# Antibody Fv mutations against a Streptomyces WXG100 protein

The target was a WXG100 family type VII secretion target from Streptomyces.

Target sequence (residues cited without a prefix): MESELPDHMEELVDLQWAYDAAHDIVKRLQEELAGVEQWTDEQQVAWRDAWEDWREVGEPLEDMLEHYAETLGLDVDELRAQVEREAGHDPQPAGT

Starting Fv (heavy chain H: and light chain L:, each numbered sequentially): VH: EVQLQQSGAELVKAGASVKLSCPASGLSITFQYIHWVKQRPEQGLEWIGRIYAFRGITKFDPKFQGKATITADTSSNTAYLQLSSLTSEDTAVYYCARVKRRALAYWGQGTTLTVSS VL: DIQMTQSSSSFSVSLGDRVTITCKATEDLNFSLAWYQQKPGSAPRLLISGASSLQTGVPSRFSGSGSGKDYTLSITSLQTEDVATYYCQQYYSRIRTFGGGTKLEIK

Predicted complex (target, then binder):
Amino acid sequence: MESELPDHMEELVDLQWAYDAAHDIVKRLQEELAGVEQWTDEQQVAWRDAWEDWREVGEPLEDMLEHYAETLGLDVDELRAQVEREAGHDPQPAGT
Amino acid sequence: EVQLQQSGAELVKAGASVKLSCPASGLSITFQYIHWVKQRPEQGLEWIGRIYAFRGITKFDPKFQGKATITADTSSNTAYLQLSSLTSEDTAVYYCARVKRRALAYWGQGTTLTVSS
Amino acid sequence: DIQMTQSSSSFSVSLGDRVTITCKATEDLNFSLAWYQQKPGSAPRLLISGASSLQTGVPSRFSGSGSGKDYTLSITSLQTEDVATYYCQQYYSRIRTFGGGTKLEIK
């Protein structure tokens, strides 16, 4: 209990980190497969599994963002931008 | 503080079913994946499956298809593991656990299930 | 399923030793690997996630490394409280699997 973030922000940032980690796996696989003319069955499974793992984190993240935006009376896009900044993303210009 | 407060022991007859509970405190399980892990006496850990509580979506190791059912009740902040057609092979400690950054960061103390003949 | 193999089921160790526990997967995990510590009568405790990320409150004498199919947990200067069973777990697949465990025992 040494976090300075509100509980909802801590939860959201944790999910955002998990989302970013899963996304990095997808991106690395995409780079590895970029020059491959015909994917093997193993490559197809790995790609599918990476995308499904990413979605598995993305759905809770989006659901939680929508939930807290509604219950706290916040703009969901502003809350998302806040969470992304706390997770270490570059600032986005559209949040104004 | 997040806590998963499982009961300590259950004794059930072979052939019956049991429903083990994983009440959580300190955080809502609504937007969480709750996982279940089995450990037979003097044996290693076996992942059973997990549930995403908000949507009720589950995933299981194929070895537990038909044996295990995982549910959640967000209003009571509790996840459940139901085991059917109990045999002596089901005698084990059952842990619930919650992920943080995809790893099982928070564990209940486990419920010891004993299946008697 | 991705199978996880820990090559030794137990090690005889002395206090102060450097201990290395290995974990091998049947498929490339791309760092989606965790290490857990379990003492008798207790639930497992997460030590390391992402192959090398040490969890808050875990002593710095623990470290994780590896890539691809091969991962290691290292303990420098073994302490009495480190005597336990250690499990790896892959979470690259949607169906998670644990290694068989490696128990540390004092000589």

All structures and changes in binding were computational predictions, and none was checked by measurement.

## CDR-L1 and the target around Arg28

The first candidate was L:N30V + L:S32L. L:Asn30 only grazed Arg28, and L:Ser32 had no lasting contact with the target. With these mutations, the binder was predicted to bind much as before. L:Val30 brushed Ile25 and Arg28, and L:Leu32 rested against Ile25, but this hydrophobic contact apparently added little. The starting design remained the running best.

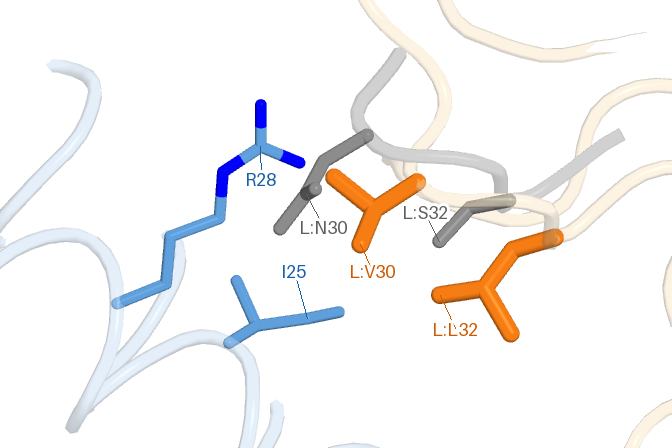
L:N30V + L:S32L beside Ile25 and Arg28, with old side chains in gray, new ones in orange and target residues in blue. Only one of the repeated predictions is pictured each time, with dashes for its possible hydrogen bonds; the text goes by what most predictions agree on, which may be fewer bonds.

L:N30W placed a tryptophan at the same position on the edge of Arg28. Once it was introduced, modelled binding was looser, and the mutation was dropped. The complex could not be modelled reliably, so a poor fit of the bulky indole was only a possible explanation.

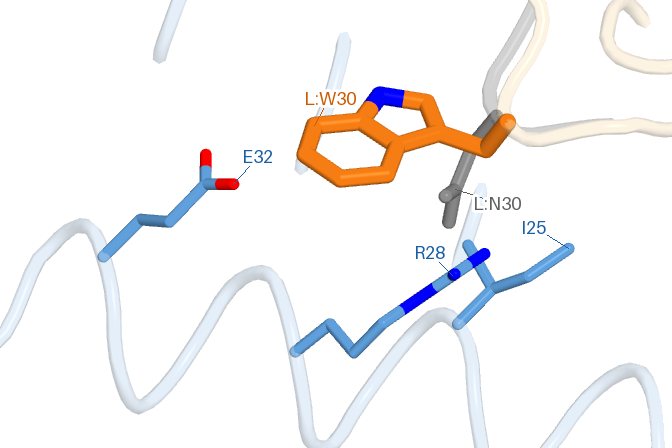
L:N30W with target Ile25, Arg28 and Glu32.

## The loops around Asp14, Glu52, Asp63 and Arg28

H:K100N replaced a CDR-H3 lysine that lay against Asp14. Our model estimated that it diminished binding, and it was not kept. No dependable structure emerged, but removing a positive charge beside an aspartate plausibly cost electrostatic attraction.

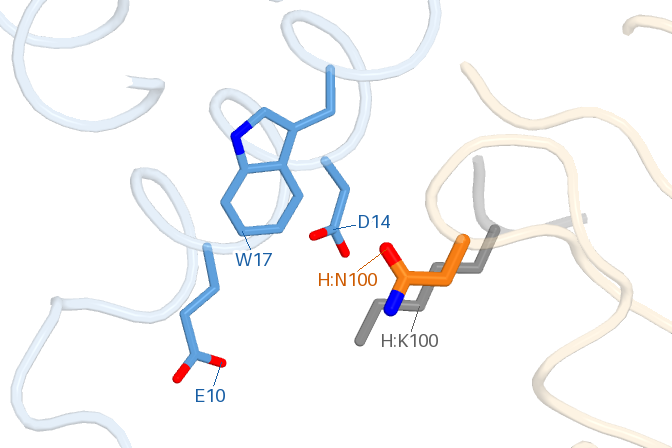
H:K100N with target Glu10, Asp14 and Trp17.

H:F31L + L:F31I exchanged two phenylalanines for aliphatic residues. H:Phe31, in CDR-H1, sat against Asp63, Met64 and His67, whereas L:Phe31 had no persistent target contact. The variant was predicted to leave the binder less able to bind and was set aside. Its placement was uncertain. Leucine may have covered the Met64 patch less well than a flat ring, although the light-chain mutation could also have contributed.

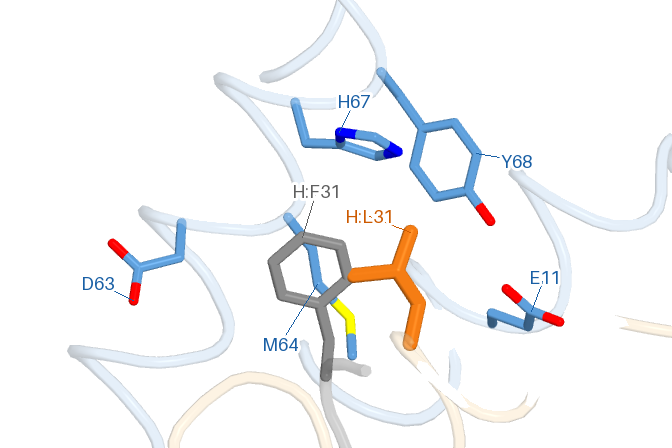
H:F31L with target Glu11, Asp63, Met64, His67 and Tyr68.

H:Y52D + L:R94E introduced two acidic residues. H:Tyr52, in CDR-H2, covered Pro60 and hydrogen-bonded to Asp63, while L:Arg94, in CDR-L3, formed a salt bridge with Glu52 and touched Asp53. Model output indicated impaired binding, and neither mutation was retained. No clear binding geometry was obtained. Lost contacts and repulsion from the target's carboxylates were likely causes, but the two mutations could not be judged separately.

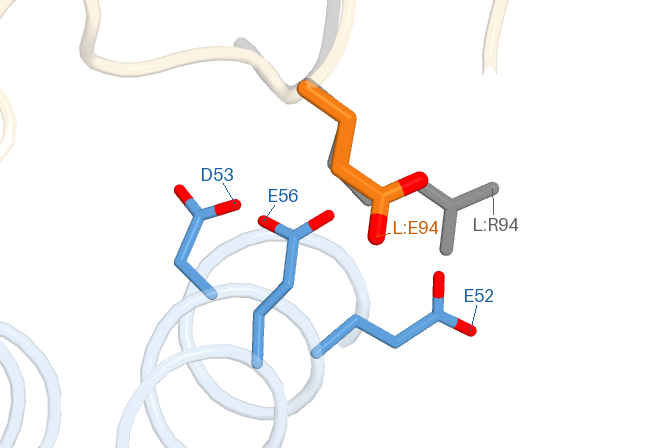
L:R94E, laid onto the earlier design's pose, with target Glu52, Asp53 and Glu56.

H:F54K + L:N30T altered H:Phe54, which leaned on Asp63, and L:Asn30 near Arg28. The variant was computed to bind about as well, leaving the running best unchanged. H:Lys54 still lay against Asp63, without forming a salt bridge, and L:Thr30 settled against Arg28. Both positions seemed tolerant in this background, unless opposing effects cancelled.

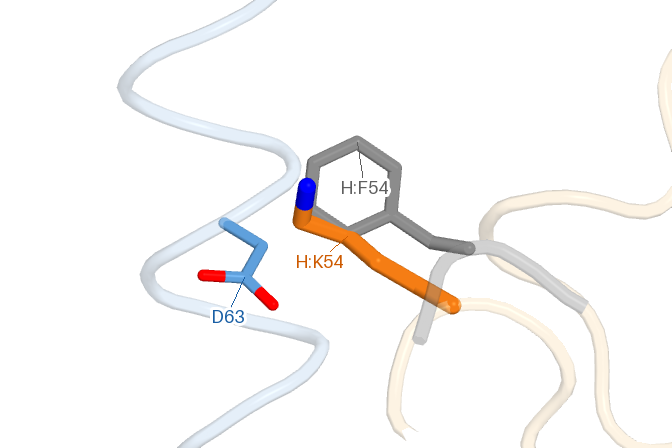
H:F54K with target Asp63.

H:F54D + L:R94H changed the same phenylalanine at Asp63, along with the arginine paired with Glu52. With this pair, the binder was expected to bind less avidly, so the starting design stood. The model gave no trustworthy arrangement of the complex. An aspartate could have repelled Asp63, and a shorter, mostly neutral histidine would probably have failed to maintain the salt bridge.

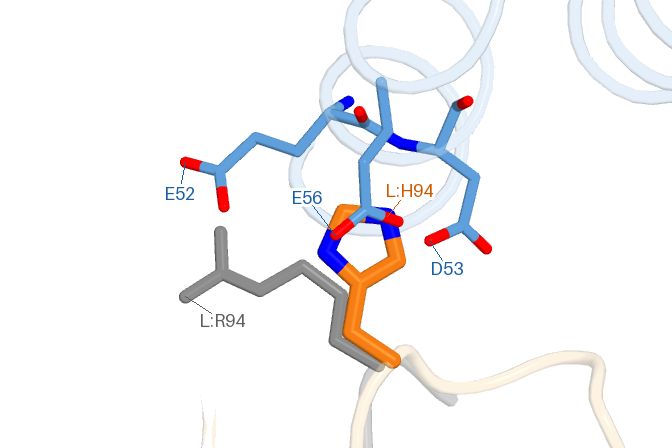
L:R94H, superimposed on the earlier design's pose, with target Glu52, Asp53 and Glu56.

L:N30Y substituted tyrosine for the asparagine that skimmed Arg28. Once it was in place, the binder was predicted to bind far more tightly, and this candidate became the running best. L:Tyr30 lay across Ile25, Arg28 and Leu29 and hydrogen-bonded to Glu32. Elsewhere, H:Gln32 gained a hydrogen bond to Glu11, H:Arg102 a salt bridge with Asp53, and L:Tyr92 a hydrogen bond to the Ala46 backbone. Tyrosine probably suited the site by combining a ring for the nonpolar patch with a hydroxyl that reached Glu32. Valine and threonine were too short to do both, and tryptophan was bulkier and lacked the hydroxyl.

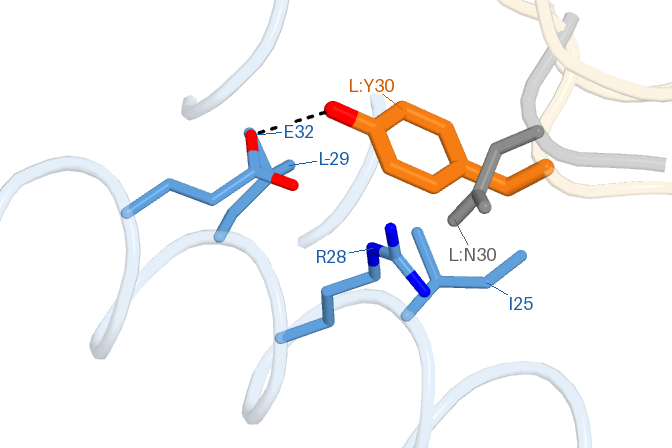
L:N30Y with target Ile25, Arg28, Leu29 and Glu32.

H:F31Y + H:R102Y modified the ring lying on Asp63, Met64 and His67, and the CDR-H3 arginine that touched Ala18 and paired with Asp53. Our model estimated that the pair reduced binding, and it was discarded. The Fv adopted a different pose, in which H:Tyr31 made no sustained contact and H:Tyr102 lay against the target's Arg55 and Glu56, hydrogen-bonding to their backbone. Either losing the salt bridge or adding a hydroxyl near Met64 might have disfavored the earlier pose.

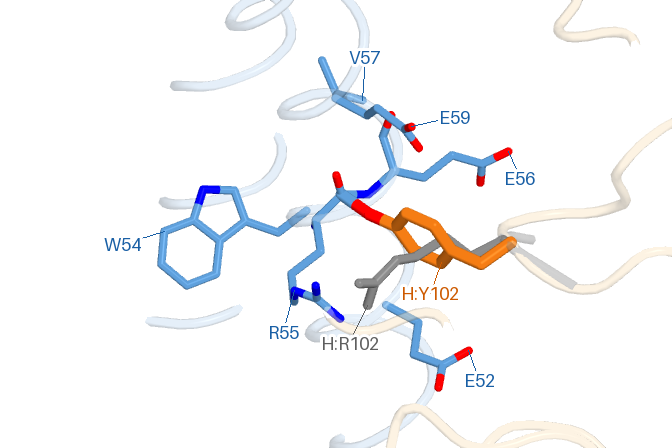
H:R102Y, with the old binder laid onto the new pose, among target residues including Trp54, Arg55 and Glu56.

H:I34M + H:F54Y combined a mutation at H:Ile34, which had no regular contact with the target, and one at the phenylalanine against Asp63. The variant was predicted to leave the binder better able to bind, and both mutations entered the running best. H:Met34 likewise stayed off the target, H:Tyr54 remained against Asp63, and L:Tyr30 now also pressed against Glu32. These contacts did not clearly explain the gain or assign it to either mutation.

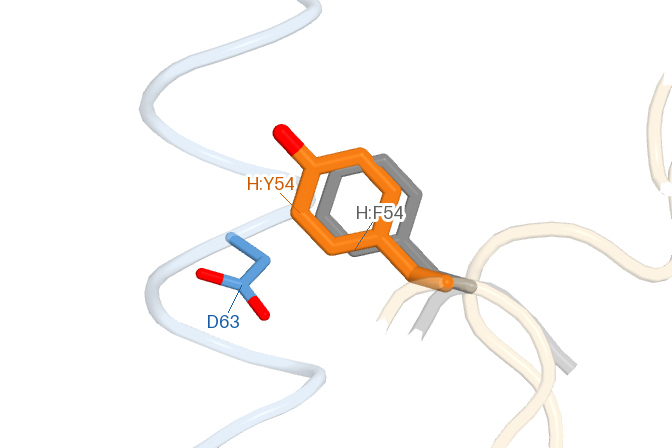
H:F54Y with target Asp63.

H:Y54K + L:Y30T replaced the tyrosine on Asp63 and the tyrosine that contacted Ile25 and Leu29 and hydrogen-bonded to Glu32. Model output showed severely impaired binding, with no well-defined complex, and both tyrosines were kept. The same lysine and threonine had been neutral in the starting design, which suggested that the loss mainly reflected giving up L:Tyr30. An effect at H:Tyr54 was not excluded.

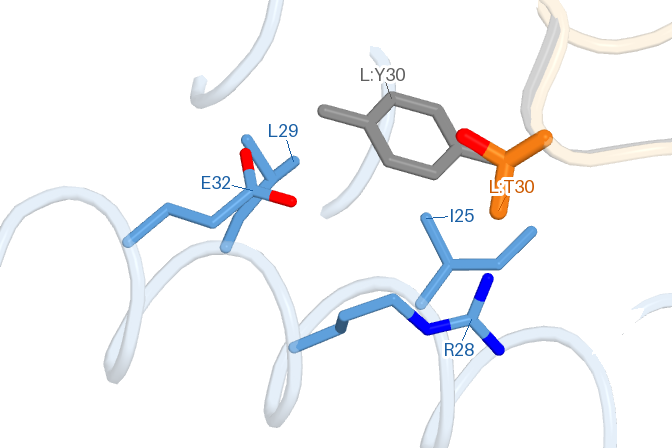
L:Y30T, placed on the earlier design's pose, with target Ile25, Arg28, Leu29 and Glu32.

## CDR-H3, CDR-H2 and CDR-L3

H:R98N + H:R102W removed two CDR-H3 arginines. H:Arg98 formed a salt bridge with Glu11, and H:Arg102 formed one with Asp53 while touching Ala18. The variant was computed to bind far worse and was rejected. Its position on the target was unresolved, but neither neutral replacement could form a salt bridge, and the tryptophan may also have crowded Ala18.

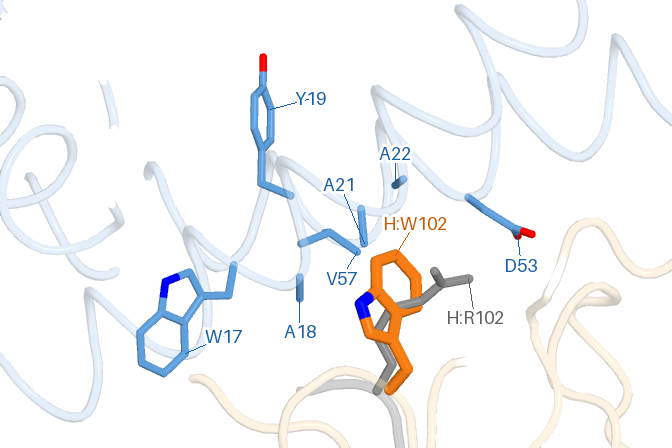
H:R102W among target residues including Trp17, Ala18, Ala22 and Asp53.

H:I57T + H:K100R changed a CDR-H2 isoleucine in marginal contact with Glu59 and the lysine that by then formed a salt bridge with Asp14. With these mutations, the binder was expected to bind more avidly, and the candidate became the running best. H:Thr57 made no consistent contact, while H:Arg100 preserved both the packing and the salt bridge at Asp14. The broader guanidinium group may have engaged the carboxylate better, although neither mutation was tested alone.

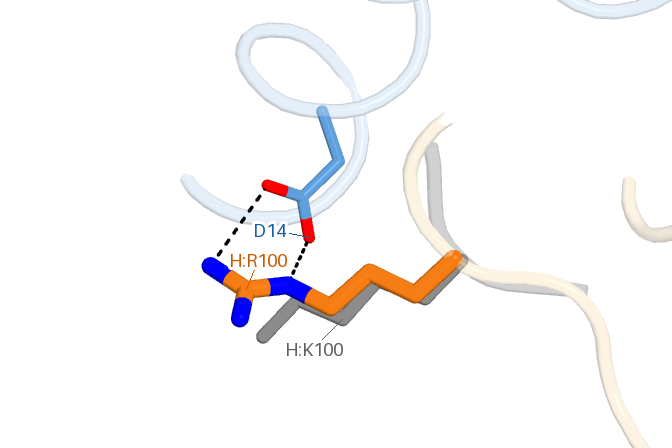
H:K100R with target Asp14.

H:Y52F removed only the hydroxyl from a tyrosine that rested on Glu59 and Pro60 and hydrogen-bonded to Asp63. Once this mutation was made, modelled binding was far looser, so tyrosine was retained. Although no reliable pose was available, phenylalanine preserved the ring, which pointed to the Asp63 hydrogen bond as the important loss.

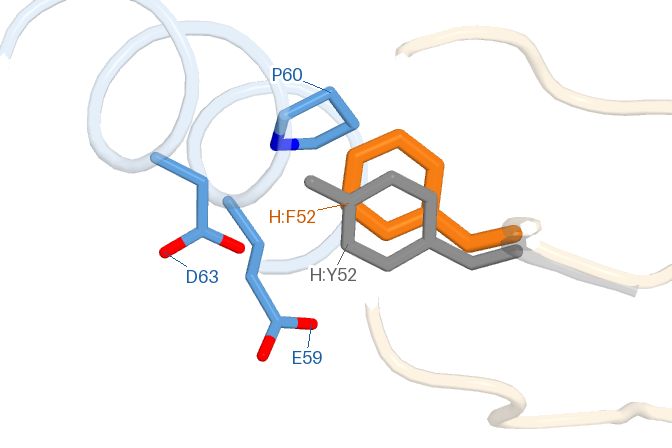
H:Y52F, overlaid on the earlier design's pose, with target Glu59, Pro60 and Asp63.

H:R101K + L:S93N altered an arginine that lay against Trp17 and Asp14, forming a salt bridge with the latter, and a CDR-L3 serine that scarcely reached Asp49. Our model estimated that the pair weakened binding, and it was not carried forward. H:Lys101 kept only the Trp17 contact, L:Asn93 hydrogen-bonded to Asp49, and L:Tyr30 lost its packing against Glu32. The new hydrogen bond apparently did not offset these losses.

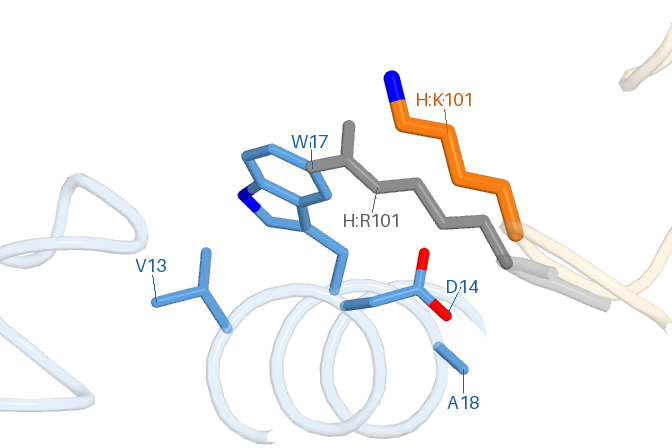
H:R101K with target Val13, Asp14, Trp17 and Ala18.

## The complete interface

The best design carried L:N30Y + H:I34M + H:F54Y + H:I57T + H:K100R and was predicted to bind far better than the starting Fv.

Final sequence: VH: EVQLQQSGAELVKAGASVKLSCPASGLSITFQYMHWVKQRPEQGLEWIGRIYAYRGTTKFDPKFQGKATITADTSSNTAYLQLSSLTSEDTAVYYCARVRRRALAYWGQGTTLTVSS VL: DIQMTQSSSSFSVSLGDRVTITCKATEDLYFSLAWYQQKPGSAPRLLISGASSLQTGVPSRFSGSGSGKDYTLSITSLQTEDVATYYCQQYYSRIRTFGGGTKLEIK

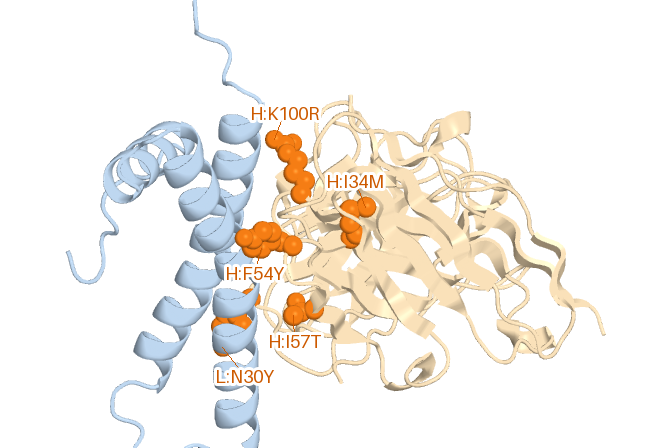
The final complex, with the target in pale blue, the binder in pale orange and side chains that differ from the start as orange spheres.

The predictions favored a binder that met this acidic target with arginines. In CDR-H3, H:Arg98 paired with Glu11, H:Arg100 and H:Arg101 with Asp14, and H:Arg102 with Asp53. H:Arg50, H:Arg55 and L:Arg94 together engaged Glu52, Glu56, Glu59 and Asp63.

They also favored tyrosine where a nonpolar patch adjoined a carboxylate, most clearly at L:Tyr30 (Ile25, Leu29 and Glu32) and H:Tyr52 (Pro60 and Asp63), each supported by a single mutation. Further aromatic packing came from H:Phe31 on Met64 and His67, H:Tyr33 on Pro60, H:Tyr54 on Asp63, and L:Tyr92 on Ile25, Ala46 and Ala50.

The predictions disfavored tryptophan at L:30, loss of the H:Tyr52 hydroxyl and loss of positive charge in CDR-H3. On the less direct evidence of paired mutations, they also argued against placing acidic residues opposite the target's carboxylates, replacing H:Phe31 or L:Arg94, and exchanging H:Arg101 for lysine.